Swaps in a minibinder against a bacterial heme-binding protein

The target is a bacterial heme-binding protein.

Target sequence: MRTILVAAALAALTAGASAQDKRPDYGTAVNAAGAKKIAAGVLAECQKNGWNVAVAVVDNHGFLVYFERMDNTQTASMDIAVGKARAAATYRRPTRVFMEAINKGGPATATLPGVFASPGGVPIMVDGKVTGGVGVSGVTGDQDEQCAKAGLGTT

Starting binder, the first template: GLGTATFTLELDGKEIEVEVEVDVDPNAKLKDIIKSLEDQIEKQLQKVNPSYGASVMPDPNNGKILYPYAYDADKPDADPVLARIDLAKVKPN

Predicted complex (target, then binder):
């Protein structure tokens, strides 16, 4: 019975989910207002947890749109946040993927141009298309990624 | 309340059907929904291949739209694949 309803509704819907697209395409680049909003959400999540970070938002070609640094954030994180954001946008995937590939398959992934093999970089997806990337650095990779995803969920 | 979402992901030419439970309570926090979805999706993908992974990204313009990403950690230069979940359309079980 649910299968029949799903079949009838598959013409219209899949119970809140749709058939997957195989690969993300690139869309219209995130603009300054959108980038600032995302960064505000990132910083709010990190501040709530007492985590000092830098956040970078890049467009769909990996160029910086917005950057913000919290006080008392390690200096290296300025470049790391940008690197994570750029890798996420240009490879259309979270930077965690690169860490896992290296851990499981050895170091060949590190030779790919612009790879950043640490969690905390995530693509910005709007209407199923990549419009940019978010990068966070200042705490652990898992914590950086938590903040990055929170910035995407502030609407 | 819990609802069910079903979608298909294609990895390595294989179509993998994924069924997840989604907390559709209006008070449920998005980060908890995302974490739960990532765990459920990854567990099902790894039954097919332990190198498979998942991540879930919200749409910054619509907090009800989520994009599960699936990938093969053994193939880092291959594109990931994605699905789409509209939380507003997930009905309680």

All structures and binding changes here are computed predictions, not experimental observations.

The predicted outcome of E10Q with I85F is no real change in binding. On the binder's first strand, Q10 gives up a salt bridge to target K22 and rests against target D21, while loop residue F85 finds no lasting partner. The bridge appears dispensable, and the template stays.

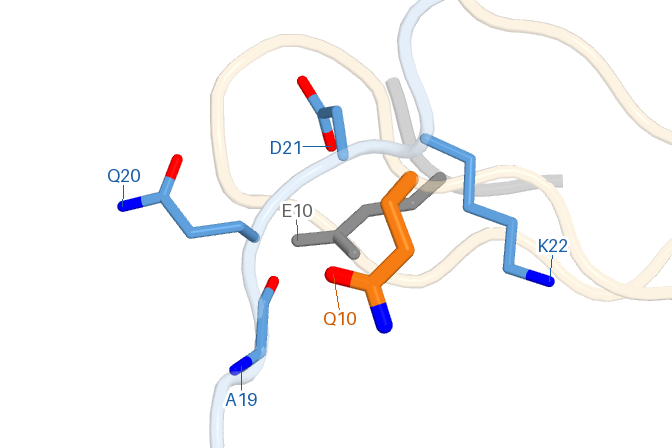
E10Q beside target D21 and K22, with the old side chain gray, the new one orange and target residues blue. Dashes in these pictures mark polar contacts in a single prediction; a bond that most other predictions lack is treated as absent in the text.

Carrying K31L, the design is predicted to be a far stronger binder than the template. In the binder's helix, K31 pairs with target E45 but also sits near the positive target K48. Leucine instead lies against target E45, K149 and A150, so the gain plausibly comes from removing repulsion and adding nonpolar contact. This variant becomes the template.

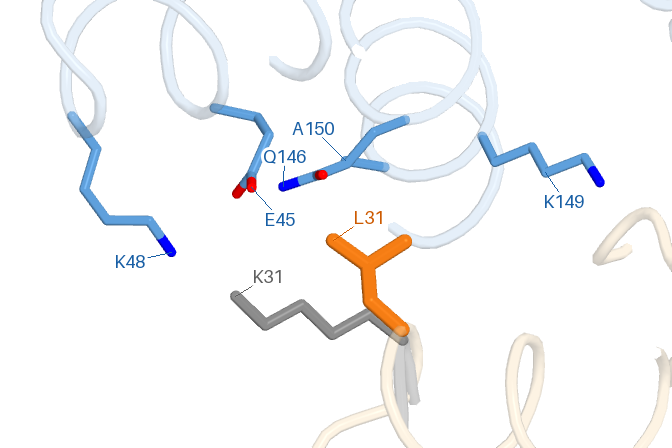
K31L among target E45, K48, K149 and A150.

The Y71P and D77W variant is expected to bind less tightly than the template. On the binder's fourth strand, proline still meets target V97 but loses tyrosine's packing and hydrogen bond with target E100, and it may distort the strand. Loop residue W77 leaves target L112 and only grazes target R93. Either swap could be responsible, and neither is kept.

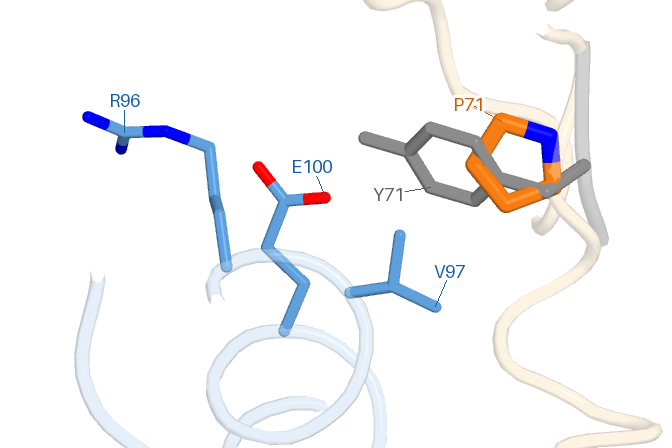
Y71P with target R96, V97 and E100.

The computed outcome of D59I is a large loss of binding. The binder's loop aspartate hydrogen-bonds to the backbone of target D127 despite their like charges. Isoleucine touches target V126 but cannot make that bond, and binder Y67 loses its own bond to the same residue. This polar network seems worth more than the added nonpolar contact, so D59 stays.

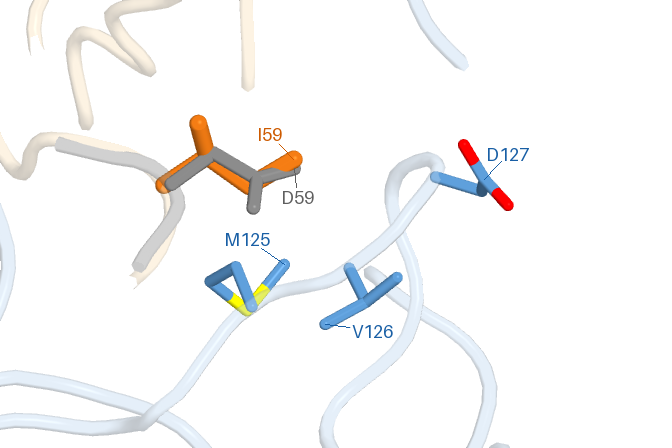
D59I next to target M125, V126 and D127.

With P60A, D74Q and R84A, the design is modelled as a stronger binder. Binder P60 nestles among target I38, I124, V126 and L152, whereas A60 makes backbone hydrogen bonds with target M125, G153 and T154. Binder D59 and G63 also gain backbone bonds to target G153. Q74 and A84 make little or no contact, so freeing the loop from proline, which lacks a backbone NH, is a likely but unproven cause. All three enter the template.

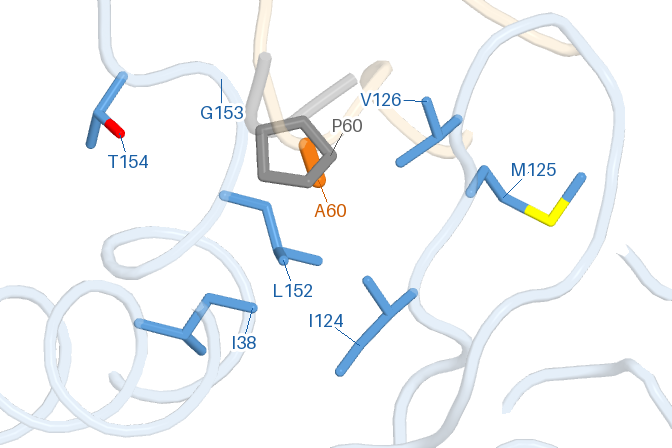
P60A with target I124, M125, V126, G153 and T154.

The S55K, Y67N and D77I variant is predicted to bind far less tightly. On the binder's third strand, K55 gains a salt bridge to target E100 but approaches the positive target R96. N67 loses tyrosine's packing on target M125 and G128 and its bonds to the backbone of target D127 and G128. I77 still meets target L112. The binder shifts, and its residues 59 and 60 lose their bonds to target G153. The strand swaps are the likelier causes, and all three are dropped.

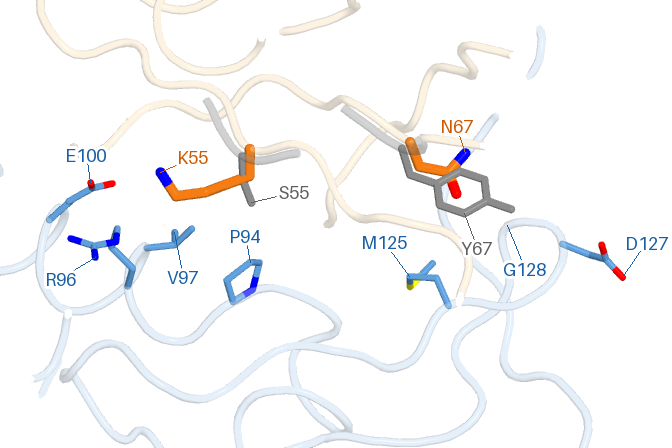
S55K and Y67N with target R96, E100, M125, D127 and G128.

The modelled outcome of N62F, Y69W and V81W is a loss of binding. On the fourth strand, W69 trades target P94 for a broad patch of P24, R92, R93, P123 and M125. In the binder's loops, W81 settles on target K22, F62 remains peripheral, and A60 loses its bond to target T154. The mostly added contacts do not explain the loss. The template stands.

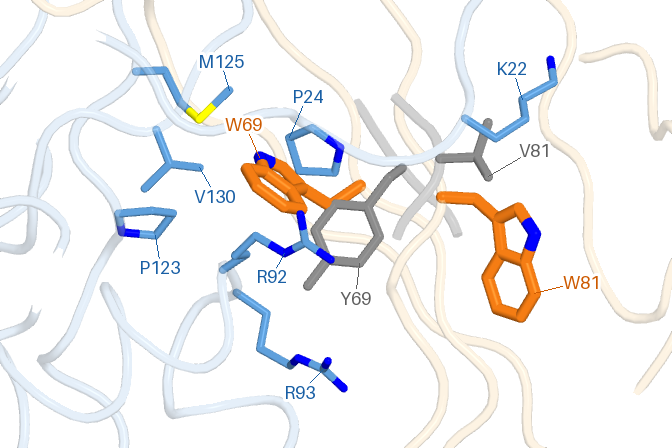
Y69W and V81W with target K22, P24, R92, R93 and M125.

Carrying D77Y, the binder is predicted to be no different from the template. Both side chains rest on target L112, suggesting that this loop contact does not depend on charge. The swap is not kept.

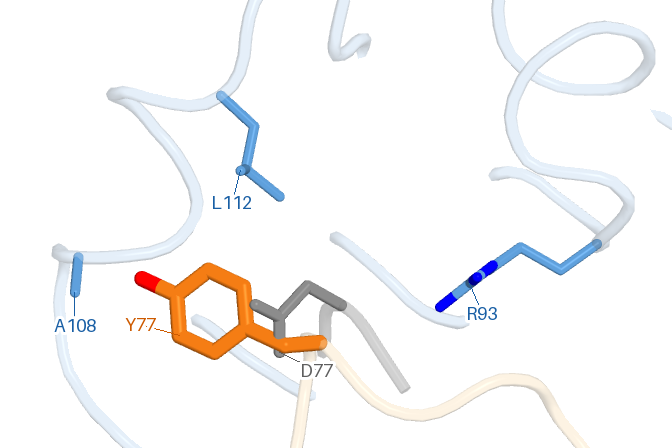
D77Y near target R93, A108 and L112.

The T6V, I34Y, N61I and V81E variant is expected to bind about as well as the template. In a shifted pose, the binder's new strand valine meets the target's own V6, and loop residues I61 and E81 reach target V126 and K22. Helix residue Y34 only brushes target K149, and binder P76 leaves target A101. The added contacts bring no evident benefit, and the template is unchanged.

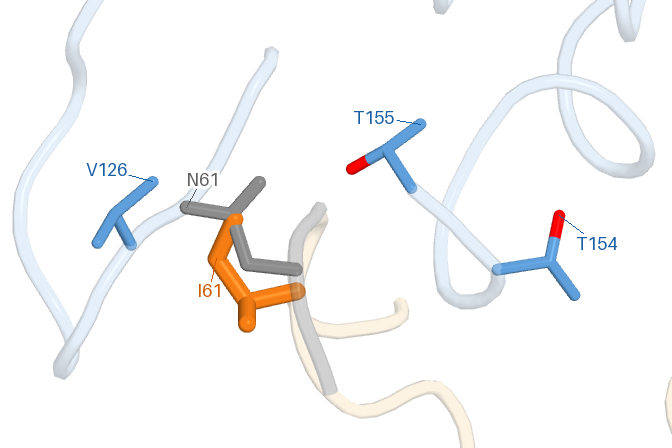
N61I beside target V126, T154 and T155.

For L82E, the computed outcome is no real change in binding. Glutamate lies against target P24 as leucine does, so this binder loop position seems to tolerate a charge. L82 stays.

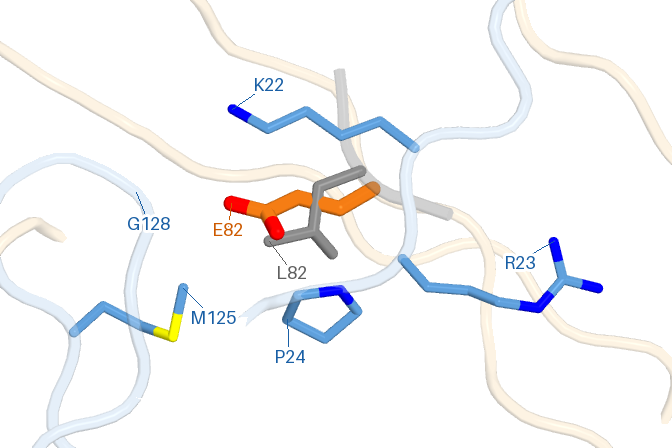
L82E with target K22, R23, P24 and M125.

With Q46W, Y69E and Y71W, predicted binding is much like the template's. On the fourth strand, E69 forms a salt bridge with target R93, and W71 covers target V97 and E100 as tyrosine does, suggesting that either ring can serve. Helix residue W46 hardly reaches target K104. None is carried forward.

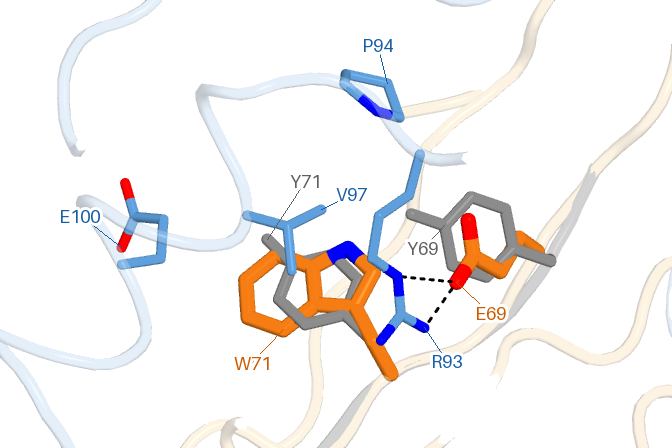
Y69E and Y71W with target R93, P94, V97 and E100.

The D79W and A84R variant is predicted to bind more tightly. Loop residue W79 gives up a salt bridge to target R92 and lies against target R23, R92 and R93, as suits an aromatic ring among arginines. The restored R84 makes a backbone hydrogen bond with target S18. The pose also moves, and binder S55 regains a bond to target K149. Credit cannot be divided, and both swaps join the template.

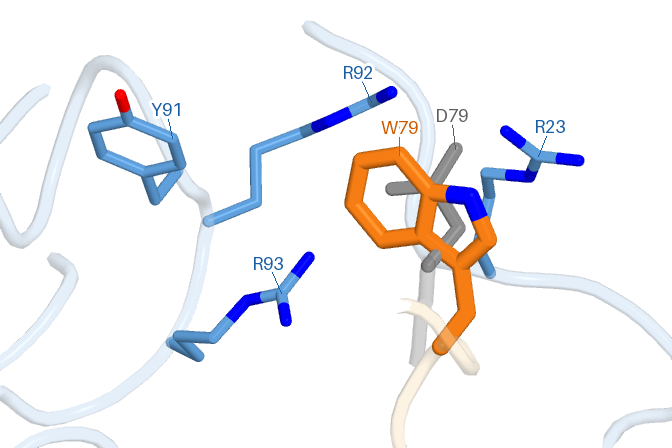
D79W among target R23, Y91, R92 and R93.

The predicted outcome of T8I, G63A and A73L is a loss of binding. In the binder's loops, L73 adds target A101 to its contacts with target E100 and K104, and A63 presses on target G153. Strand residue I8 stays marginal. The binder shifts, and its S55 and V56 lose hydrogen bonds to target K149, which may outweigh the new packing. No single swap can be blamed, and the template holds.

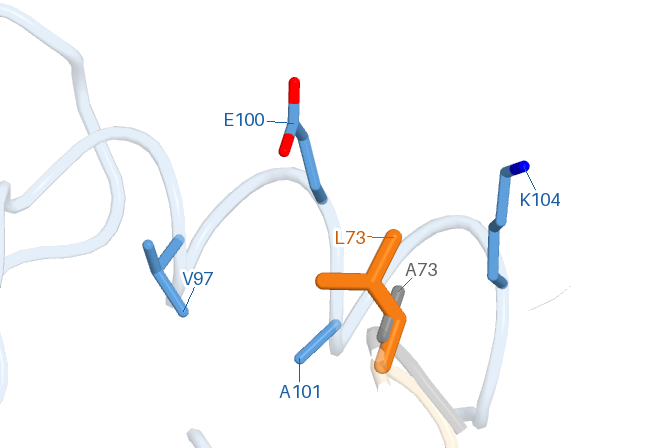
A73L with target V97, E100, A101 and K104.

Carrying A5L, A83G and K89R, the design is computed to bind about like the template. Strand residue L5 reaches target G16, while loop residue R89 loosens its contact with target A15 and G83 only skims target S18 to Q20. These contacts near the target's N-terminus seem to matter little, and the swaps are set aside.

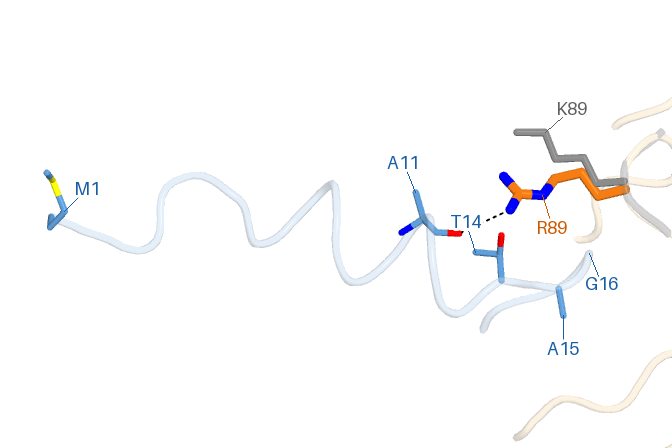
K89R near target T14, A15 and G16.

The Y69M, A73L, W79D and P80Y variant is expected to bind more tightly. Where binder P80 meets only target R93, Y80 spans target R23, P24, R92 and R93 and hydrogen-bonds to the R92 backbone. The restored D79 forms salt bridges with target K22 and R23, M69 moves onto target M125, and L73 again adds target A101. Offering the basic patch both a ring and an acid may help, though the pose shifts and no swap is isolated. This variant becomes the template.

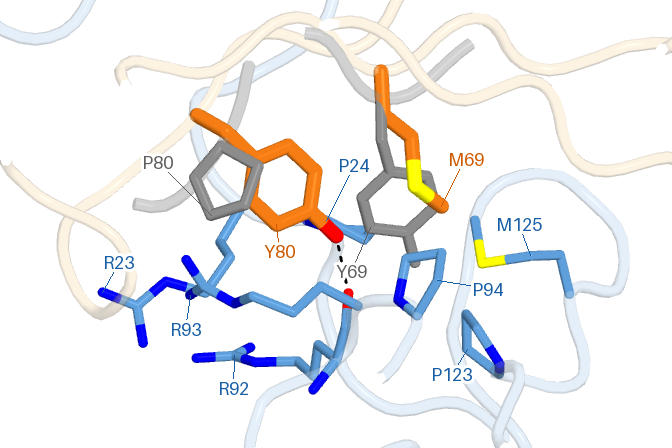
Y69M and P80Y with target R23, P24, R92, R93 and M125.

The modelled outcome of E10V, E38F, Y71S and P76V is a large loss of binding. The variant cannot be placed reliably on the target, so its contacts are unknown. In the template, helix residue E38 pairs with target K149, Y71 covers target V97, and loop residue P76 engages target R93, A101 and T109, while E10 has no stable partner. Disturbing three contact sites at once may explain the result. The swaps are dropped.

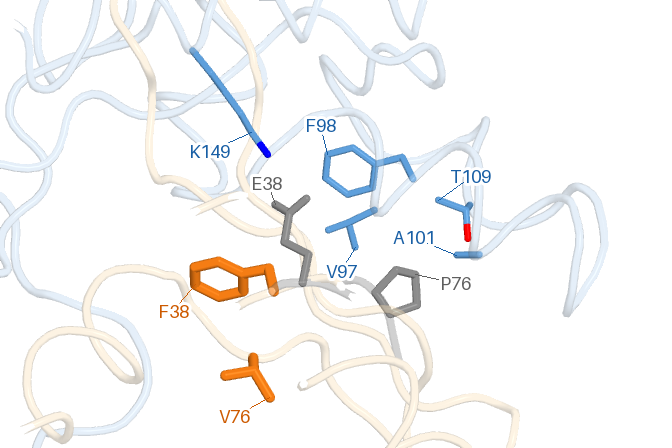
P76V and E38F laid onto the template's pose, with target A101, T109 and K149.

The best design overall is the Y69M, A73L, W79D and P80Y variant. It differs from the start by K31L, P60A, Y69M, A73L, D74Q and P80Y, and is predicted to bind far better, with a confidently modelled interface.

Final sequence: GLGTATFTLELDGKEIEVEVEVDVDPNAKLLDIIKSLEDQIEKQLQKVNPSYGASVMPDANNGKILYPMAYDLQKPDADYVLARIDLAKVKPN

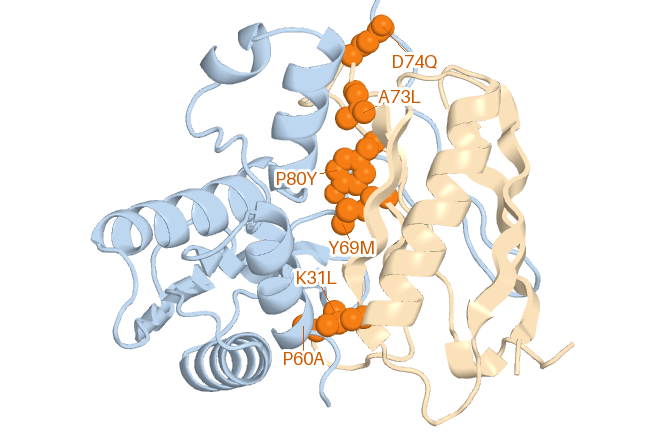
The final complex, with the target pale blue, the binder pale orange and side chains that differ from the start as orange spheres.

The predictions favor a binder helix with nonpolar leucine at 31 against target K149 and A150, the one gain traced to a single swap, alongside acidic E38 paired with target K149. Around target M125 to G128 and G153, they favor hydrogen bonds to the target's backbone: most clearly from aspartate at binder 59, and probably from tyrosine at 67 and the backbone of alanine at 60.

Evidence from grouped swaps points to an aromatic ring at binder 71 over target V97 and proline at 76 against target A101 and T109. The target's basic patch of K22, R23, R92 and R93 appears best served by an acid at binder 79 and an aromatic ring at 80. Methionine at 69 and leucine at 73 fit the best design but are not shown to help alone, and binder positions 77 and 82 tolerate some change.

The predictions argue against isoleucine at binder 59, against combinations that strip the rings from 67 or 71, and against adding bulk merely to touch more of the target, especially at the cost of hydrogen bonds to its backbone.